Student: A tryptophan stands out on this target, sitting on a helix with arginines close by. The target is a DUF2867 domain-containing protein from Chromobacterium, and the binder is a minibinder of 89 residues. What does the binder offer that tryptophan and its surroundings?
Target sequence: MERFALAERILPSYQYVETHARILPAASGSVLDAVQRVAPADDRWARRFMALRELPGRLSGALPENRPPFGMHSFTPLARDGESEMVLGLAGAFWRADFGLREIGGLEDFIALNEPGVARLLLSFHCEAVAGGVRLSTQTRVHCPDAATRLRFAPYWYLIRPVSGLIRRRMLRQVERELLRGAAMA
Starting binder sequence: MSELRRELLRLFERYLRYFAYYQEYFDDDDDDDDDDDRFLSSAARVFATFLLFFHIIQAAADNGFSPEEIRELVRELLRIQRRFFRRRR

Co-folded model of the target and the binder:
Amino acid sequence: MERFALAERILPSYQYVETHARILPAASGSVLDAVQRVAPADDRWARRFMALRELPGRLSGALPENRPPFGMHSFTPLARDGESEMVLGLAGAFWRADFGLREIGGLEDFIALNEPGVARLLLSFHCEAVAGGVRLSTQTRVHCPDAATRLRFAPYWYLIRPVSGLIRRRMLRQVERELLRGAAMA
Amino acid sequence: MSELRRELLRLFERYLRYFAYYQEYFDDDDDDDDDDDRFLSSAARVFATFLLFFHIIQAAADNGFSPEEIRELVRELLRIQRRFFRRRR
């Protein structure tokens, strides 16, 4: 079947996309549940890079001092298709020092959101059976509603892309370790 | 405009102090068993540098700086950065 079918139904139009994948060993448990257990906040480098990203907002006063660090909890779960795919959503002006985040009440709110200056981001995890185990893929899609938003987002996207890739690859390795730890304990 | 420009330059200097402090912290963390630490510490320095320029330039553009004013600002940011790291040698 088509990879990322759920993401394609929810956000078929996008101008920016990034995909990473890793082949994981066959496991007795849910890979997608393991993804949820190894949240990026458990990786100290993910925390450090996010702290650096937030620093301009905190020093300029654009972010409140008491705001919790940005992380997986900031995303809104949108949908899950069994053990094959799950997607989370985020909306905002991500290039801004304060992120310009918008509240999303769920899938219908995410799909309906079409506000100038507000990008929509879909974070997807897809599992596919392959020889040797399961291919876990993660994809970030970003839809910009107008040309001005697209142009403002472009330099930010390319600035963060190497760091995002490093953190995503580290997260996929963490999922593998989580699955192998579970297997060893069985 | 002139006041905003001065505020942006001061903010950039504050960022440089914090990022230099952050880099010293990363370099002193030698009891980690993460094999990627030296590479990621270097990546954090590069990321922090681009992030500083990006946010200062964005703030200037959002507040009506012309392309020429932004070019002048960038030149001054580069001079500040070079002086900052020369002093810390």
């Amino acid at each position: 079947m088509e990879r990322f079918a759920l993401a394609e139904r929810i956000l078929p139009s996008y101008q920016y996309v990034e995909t990473h994948a890793r082949i994981l060993p066959a496991a007795s448990g849910s890979v997608l549940d393991a993804v949820q257990r190894v949240a990026p906040a458990d990786d100290r480098w993910a925390r450090r890079f996010m702290a650096l990203r937030e620093l301009p907002g905190r020093l300029s006063g654009a972010l409140p001092e008491n705001r919790p660090p940005f992380g997986m909890h900031s995303f809104t779960p949108l949908a899950r298709d069994g053990e094959s795919e799950m997607v989370l959503g985020l909306a905002g002006a991500f290039w801004r020092a304060d992120f310009g985040l918008r509240e999303i009440g769920g899938l219908e709110d995410f799909i309906a959101l079409n506000e100038p200056g507000v990008a929509r981001l879909l974070l997807s995890f897809h599992c596919e059976a392959v020889a040797g185990g399961v291919r876990l893929s993660t994809q970030t899609r970003v839809h910009c509603p107008d040309a001005a938003t697209r142009l403002r987002f472009a330099p930010y996207w390319y600035l963060i892309r190497p760091v995002s890739g490093l953190i995503r690859r580290r997260m996929l390795r963490q999922v593998e370790r989580e699955l192998l730890r579970g297997a060893a304990m069985a | 405009m002139s006041e905003l420009r001065r505020e942006l330059l001061r903010l950039f200097e504050r960022y440089l102090r914090y990022f230099a402090y952050y880099q010293e912290y990363f370099d002193d963390d030698d009891d980690d068993d993460d094999d990627d630490d030296r590479f990621l510490s270097s990546a954090a320095r590069v990321f922090a540098t681009f992030l500083l320029f990006f946010h200062i330039i964005q703030a200037a553009a959002d507040n009506g700086f012309s392309p020429e004013e932004i070019r002048e600002l960038v030149r001054e940011l580069l001079r500040i950065q070079r002086r900052f790291f020369r002093r810390r040698r």

Tutor: The tryptophan is the target's W45, and the binder's D37 hydrogen-bonds to it while L40 packs against it. Around it the site has two characters. One is basic: the target's R44, R48, R170 and R173 face a run of binder aspartates. The other is greasy: the target's F49, L52, L55, P56, L59 and L159 meet nonpolar side chains from two binder helices. Binding effects here are judged in silico, from a model's view of the interface, and the structures are computed too; nothing is measured.

Student: Start on helix 1 of the binder. True or false: L11E makes the binder a weaker binder of the target.

Tutor: True, it is predicted to become far weaker, so the starting design stays the working design. The binder's L11 packs on the target's L59 and S60. In the mutant, E11 has no reliably placed contact. The likely reason is that a charged side chain is a poor substitute for a nonpolar one beside a leucine.

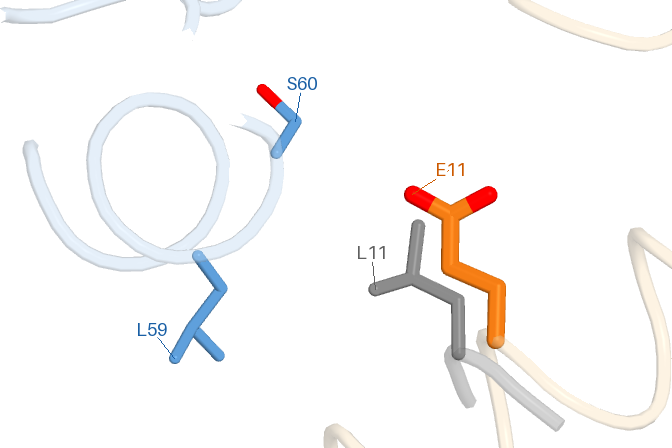
L11E on the binder, with the old side chain in gray, the new one in orange and the target's L59 and S60 in blue. These views use one predicted model apiece and draw its polar contacts as dashes; a bond that most other predictions lack is treated as absent in the text.

Student: Further along helix 1, is the D29E variant predicted to be the better binder here?

Tutor: No, it is predicted to be comparable, and the working design is unchanged. D29 forms a salt bridge with the target's R48, and E29 forms it too. The neighbouring D30 now also pairs with R48, while the binder's F26 loses its packing on W45. Keeping the negative charge probably matters more than the extra length of glutamate.

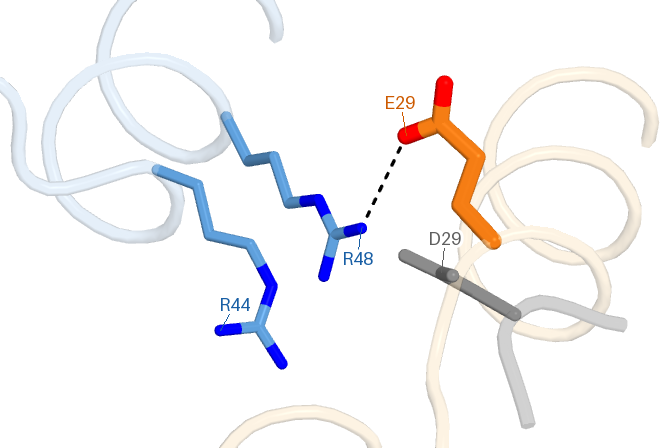
D29E on the binder, shown near the target's R44 and R48.

Student: Now helix 2. I'm worried L51H might wreck binding. Should I be?

Tutor: Yes, binding is predicted to worsen, though not drastically, and the mutation is not kept. L51 packs on the target's R53 and P56. H51 still touches both, and its side chain adds a hydrogen bond to the backbone of R53. So contacts aren't simply lost; perhaps a polar ring suits this largely nonpolar spot less well than leucine does.

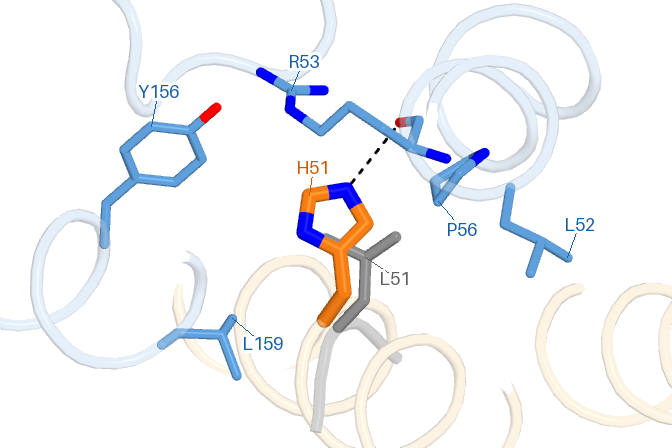
L51H on the binder, with the target's L52, R53, P56, Y156 and L159.

Student: Tell me whether L52F, one residue along, leaves the binder binding the target better or worse than the working design.

Tutor: Better, and by a large predicted margin, so L52F is carried forward into the working design. L52 makes no steady contact with the target, whereas F52 packs on the target's L55. The gain comes even though the salt bridge between the binder's D62 and the target's R152 drops out of the model. A plausible reading is that the larger nonpolar side chain reaches a greasy surface that leucine leaves uncovered.

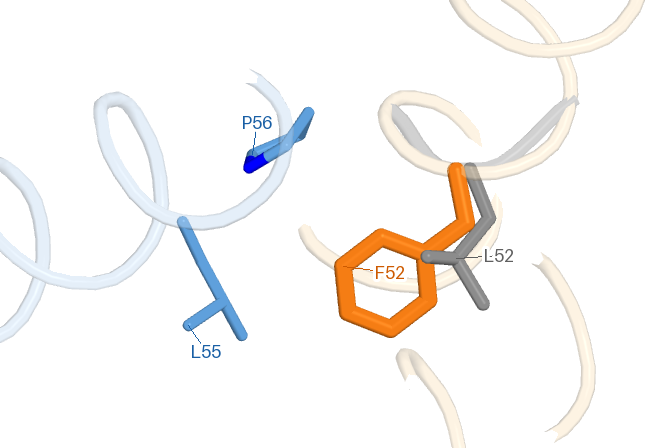
L52F on the binder, with the target's L55 and P56.

Student: R45 is also on helix 2. True or false: R45Y makes the binder a weaker binder of the target.

Tutor: True, the prediction is a much weaker binder, so R45 stays. Neither R45 nor Y45 has a steady contact with the target, so the contacts don't explain the drop. The cause could lie within the binder itself, but nothing here shows that.

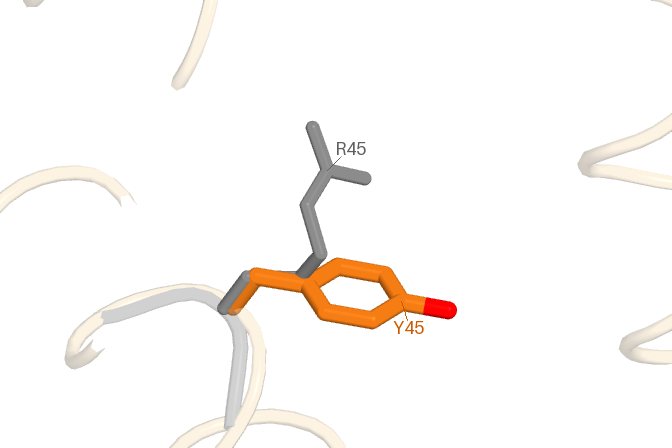
R45Y on the binder, where no target residue is close enough to be drawn.

Student: Is the A43L variant, again on helix 2, predicted to be the better binder here?

Tutor: No, the predicted binding is about equal, and the working design keeps A43. The alanine only grazes the target's F49 and L166. L43 packs properly on F49 and V163, but the binder's L40 gives up its packing on R170. The new contact may be offset by the lost one.

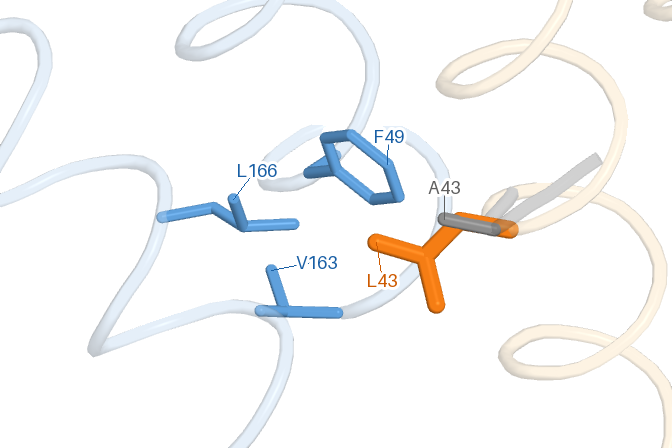
A43L on the binder, with the target's F49, V163 and L166.

Student: Towards the far end of helix 2, I'm worried Q58Y might wreck binding. Should I be?

Tutor: Somewhat: binding is predicted to be worse, and Q58 is retained. The side chain of Q58 hydrogen-bonds to the backbone of the target's W95. Y58 packs on W95 instead and hydrogen-bonds to the backbone of R152. Meanwhile the binder's F54 loses its packing on the target's Y156. The bulkier tyrosine may be disturbing that neighbouring contact.

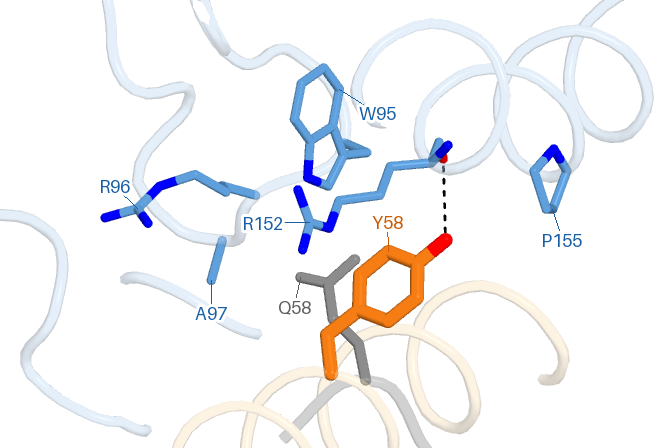
Q58Y on the binder, with the target's W95, R96, A97, R152 and P155.

Student: Back to position 51. Tell me whether L51F leaves the binder binding the target better or worse than the working design.

Tutor: Worse, and the predicted loss is large, so L51 remains. F51 keeps R53 and picks up the target's Y156 and L159, but it no longer packs on P56. Two aromatic replacements have now fared badly here, which hints that the spot doesn't readily accept a ring, whether polar or not.

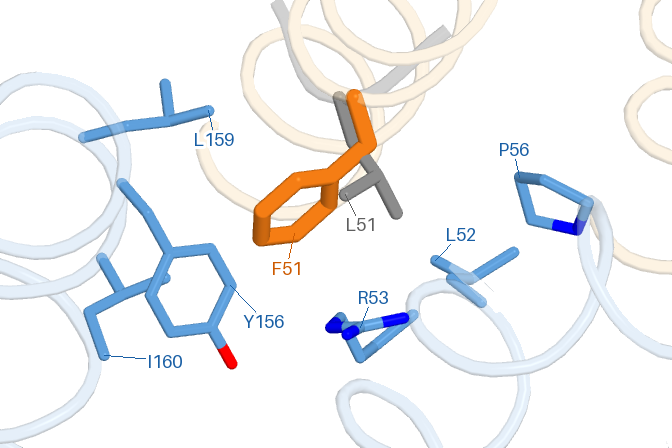
L51F on the binder, with the target's L52, R53, P56, Y156, L159 and I160.

Student: True or false: F47G, in the middle of helix 2, makes the binder a stronger binder of the target.

Tutor: False; it is predicted to become far weaker, and F47 stays. This phenylalanine packs on six target residues: F49, L52, R53, L159, I160 and V163. G47 has no dependable contact with any of them. Glycine has no side chain to fill that space, which is probably reason enough.

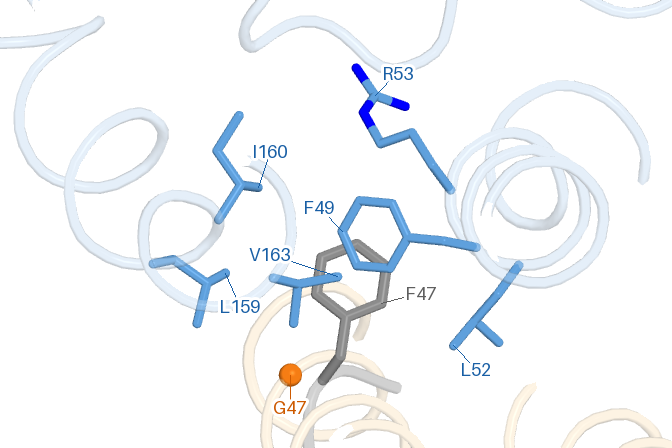
F47G on the binder, with the target's F49, L52, R53, L159, I160 and V163.

Student: Is the L40F variant, near the start of helix 2, predicted to be the better binder here?

Tutor: No, it is predicted to be far worse, and the working design doesn't change. L40 packs on the target's W45, F49, L166 and R170. F40 keeps all of these except F49. A rigid ring may fit less well than leucine among these side chains, though one lost contact is thin evidence for so large a drop.

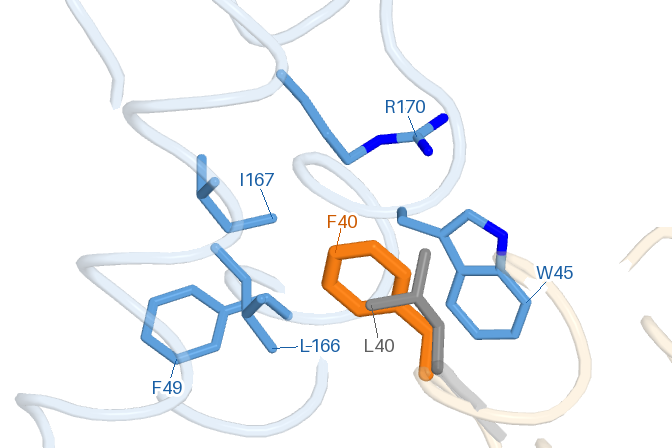
L40F on the binder, with the target's W45, F49, L166, I167 and R170.

Student: On helix 1, I'm worried Y18V might wreck binding. Should I be?

Tutor: No, it is predicted to enhance it, and Y18V joins L52F in the working design. Y18 packs on the target's L55 and L59, and V18 packs on the same two. The salt bridge between the binder's D62 and the target's R152 also reappears. A compact, wholly nonpolar side chain may simply suit two leucines better than tyrosine, but the contacts at this position don't prove it.

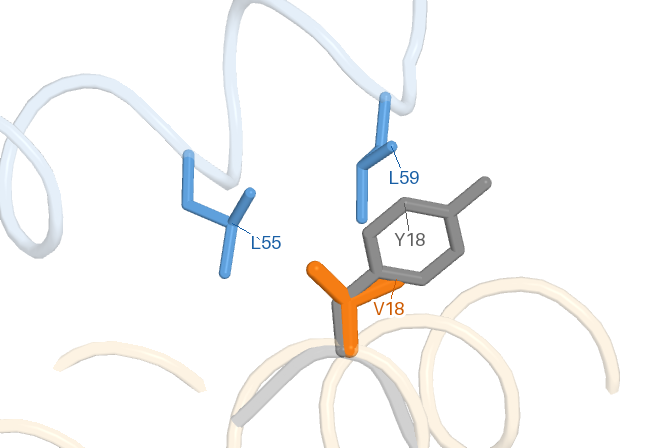
Y18V on the binder, with the target's L55 and L59.

Student: Position 40 again. Tell me whether L40M leaves the binder binding the target better or worse than the working design.

Tutor: Neither; predicted binding looks about equal, and L40 is kept. M40 still packs on W45, F49 and L166 but lets go of R170. Methionine is flexible and nonpolar, so it probably adapts here where phenylalanine doesn't.

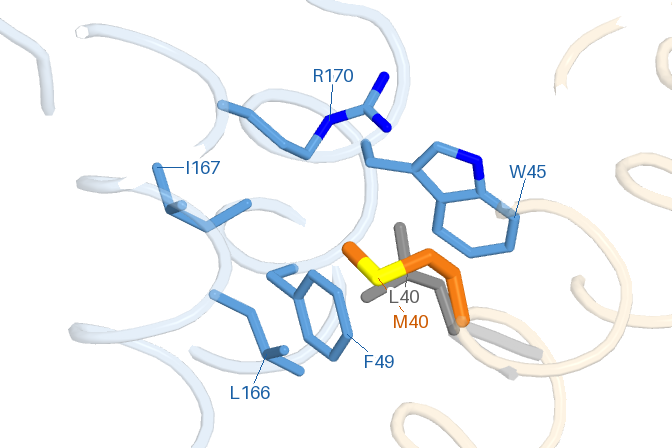
L40M on the binder, with the target's W45, F49, L166, I167 and R170.

Student: True or false: H55Q, on helix 2, makes the binder a weaker binder of the target.

Tutor: False; its predicted binding barely shifts, and the working design keeps H55. Both H55 and Q55 pack on the target's P56 and A97. The glutamine side chain adds a hydrogen bond to the backbone of W95, yet that brings no visible benefit. An extra polar contact doesn't guarantee a gain.

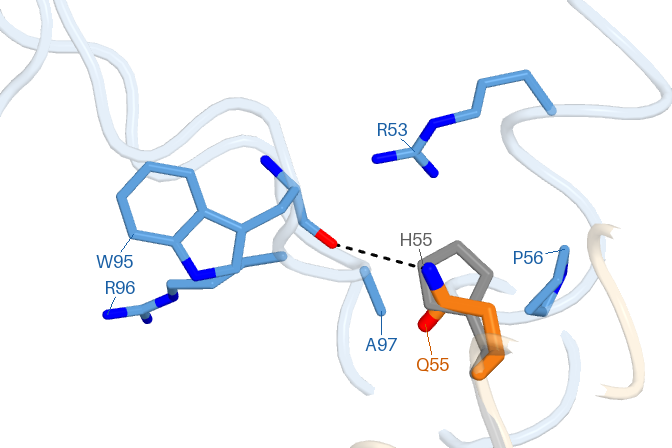
H55Q on the binder, with the target's R53, P56, W95, R96 and A97.

Student: Is the A43I variant predicted to be the better binder here?

Tutor: No, it is predicted to be comparable, so A43 stays. I43 packs firmly on the target's F49 and L166, which alanine only brushes, but the binder's L40 loses L166. As with leucine at this position, one nonpolar contact seems to be traded for another.

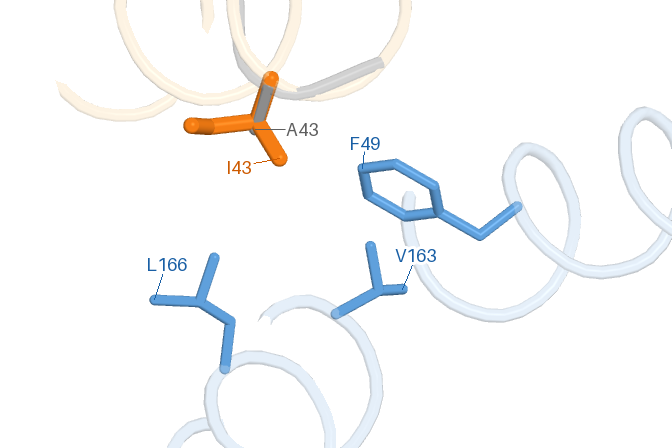
A43I on the binder, with the target's F49, V163 and L166.

Student: I'm worried L51V might wreck binding. Should I be?

Tutor: No, it seems to leave predicted binding alone, and the working design still carries L51. V51 keeps P56 but loses R53. Elsewhere, the binder's D37 packs on W45 and A48 packs on L52. Taken with the two ring-bearing mutants, this suggests that a small aliphatic side chain is what position 51 tolerates.

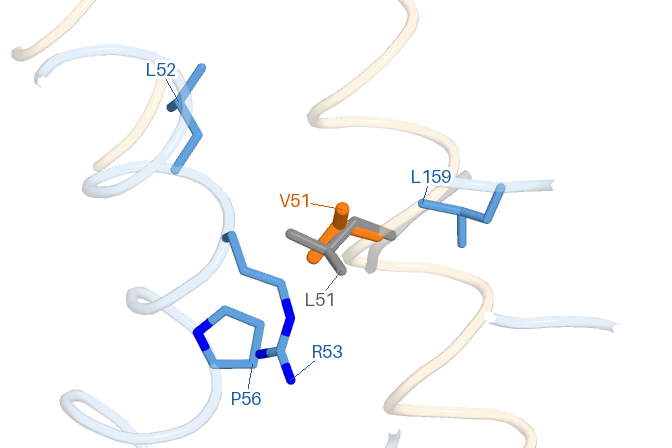
L51V on the binder, with the target's L52, R53, P56 and L159.

Student: Tell me whether F19Y, on helix 1, leaves the binder binding the target better or worse than the working design.

Tutor: Neither; the two are predicted to bind about equally, and F19 is kept. F19 and Y19 both pack on the target's L52, and the binder's A48 now packs there too. The aromatic ring survives the swap, so the added hydroxyl probably costs little.

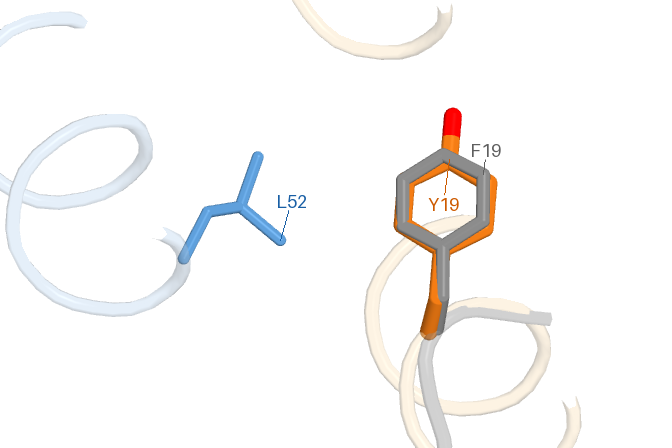
F19Y on the binder, with the target's L52.

Student: True or false: F26H, near the end of helix 1, makes the binder a weaker binder of the target.

Tutor: True, it is predicted to be weaker, and F26 stays. Both residues pack on the target's R48, and both make a hydrogen bond to it through their own backbone, so the mutation doesn't remove that bond. The binder's Y22 does shift, gaining R48 and losing L55. Histidine's more polar ring may pack less favourably, but the contacts only partly account for the result.

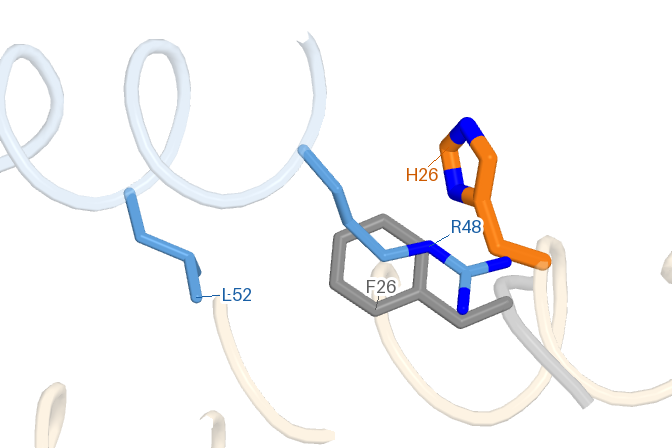
F26H on the binder, with the target's R48 and L52.

Student: Which design stands as the overall best, then?

Tutor: The one carrying L52F+Y18V, predicted to bind far better than the starting design.
Final binder sequence: MSELRRELLRLFERYLRVFAYYQEYFDDDDDDDDDDDRFLSSAARVFATFLFFFHIIQAAADNGFSPEEIRELVRELLRIQRRFFRRRR

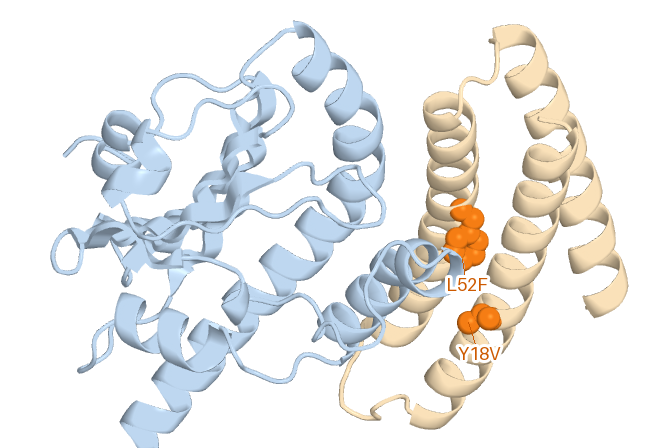
The whole final complex, with the target in pale blue, the binder in pale orange and the changed side chains, V18 and F52, as orange spheres.

Student: What does this target want from a binder?

Tutor: The predictions favor a nonpolar face on both helices, set against the target's leucines, P56 and F49. On helix 1, position 11 wants a nonpolar side chain rather than a charge, and position 18 does better with valine than tyrosine. On helix 2, phenylalanine is favored at 52, where it covers L55 and P56, and at 47, where losing the side chain is very costly. Position 40 suits flexible leucine or methionine but not phenylalanine, and 51 accepts leucine or valine but neither ring tried.

Student: And the charged side of the site?

Tutor: Binder aspartates at 29, 30, 34, 36 and 37 face the target's R44, R48, R170 and R173, so negative charge looks well placed. Only position 29 is tested, though, and there glutamate serves as well as aspartate. The salt bridge from D62 to R152 comes and goes, so its worth is uncertain.

Student: What else should a designer avoid?

Tutor: Tyrosine at 58 or 45 and histidine at 26 are all disfavored, with position 45 unexplained by contacts. Positions 19, 43 and 55 are more forgiving of the swaps tried. The broader lesson is to match size and polarity to the spot, because extra contacts alone don't reliably bring a better prediction.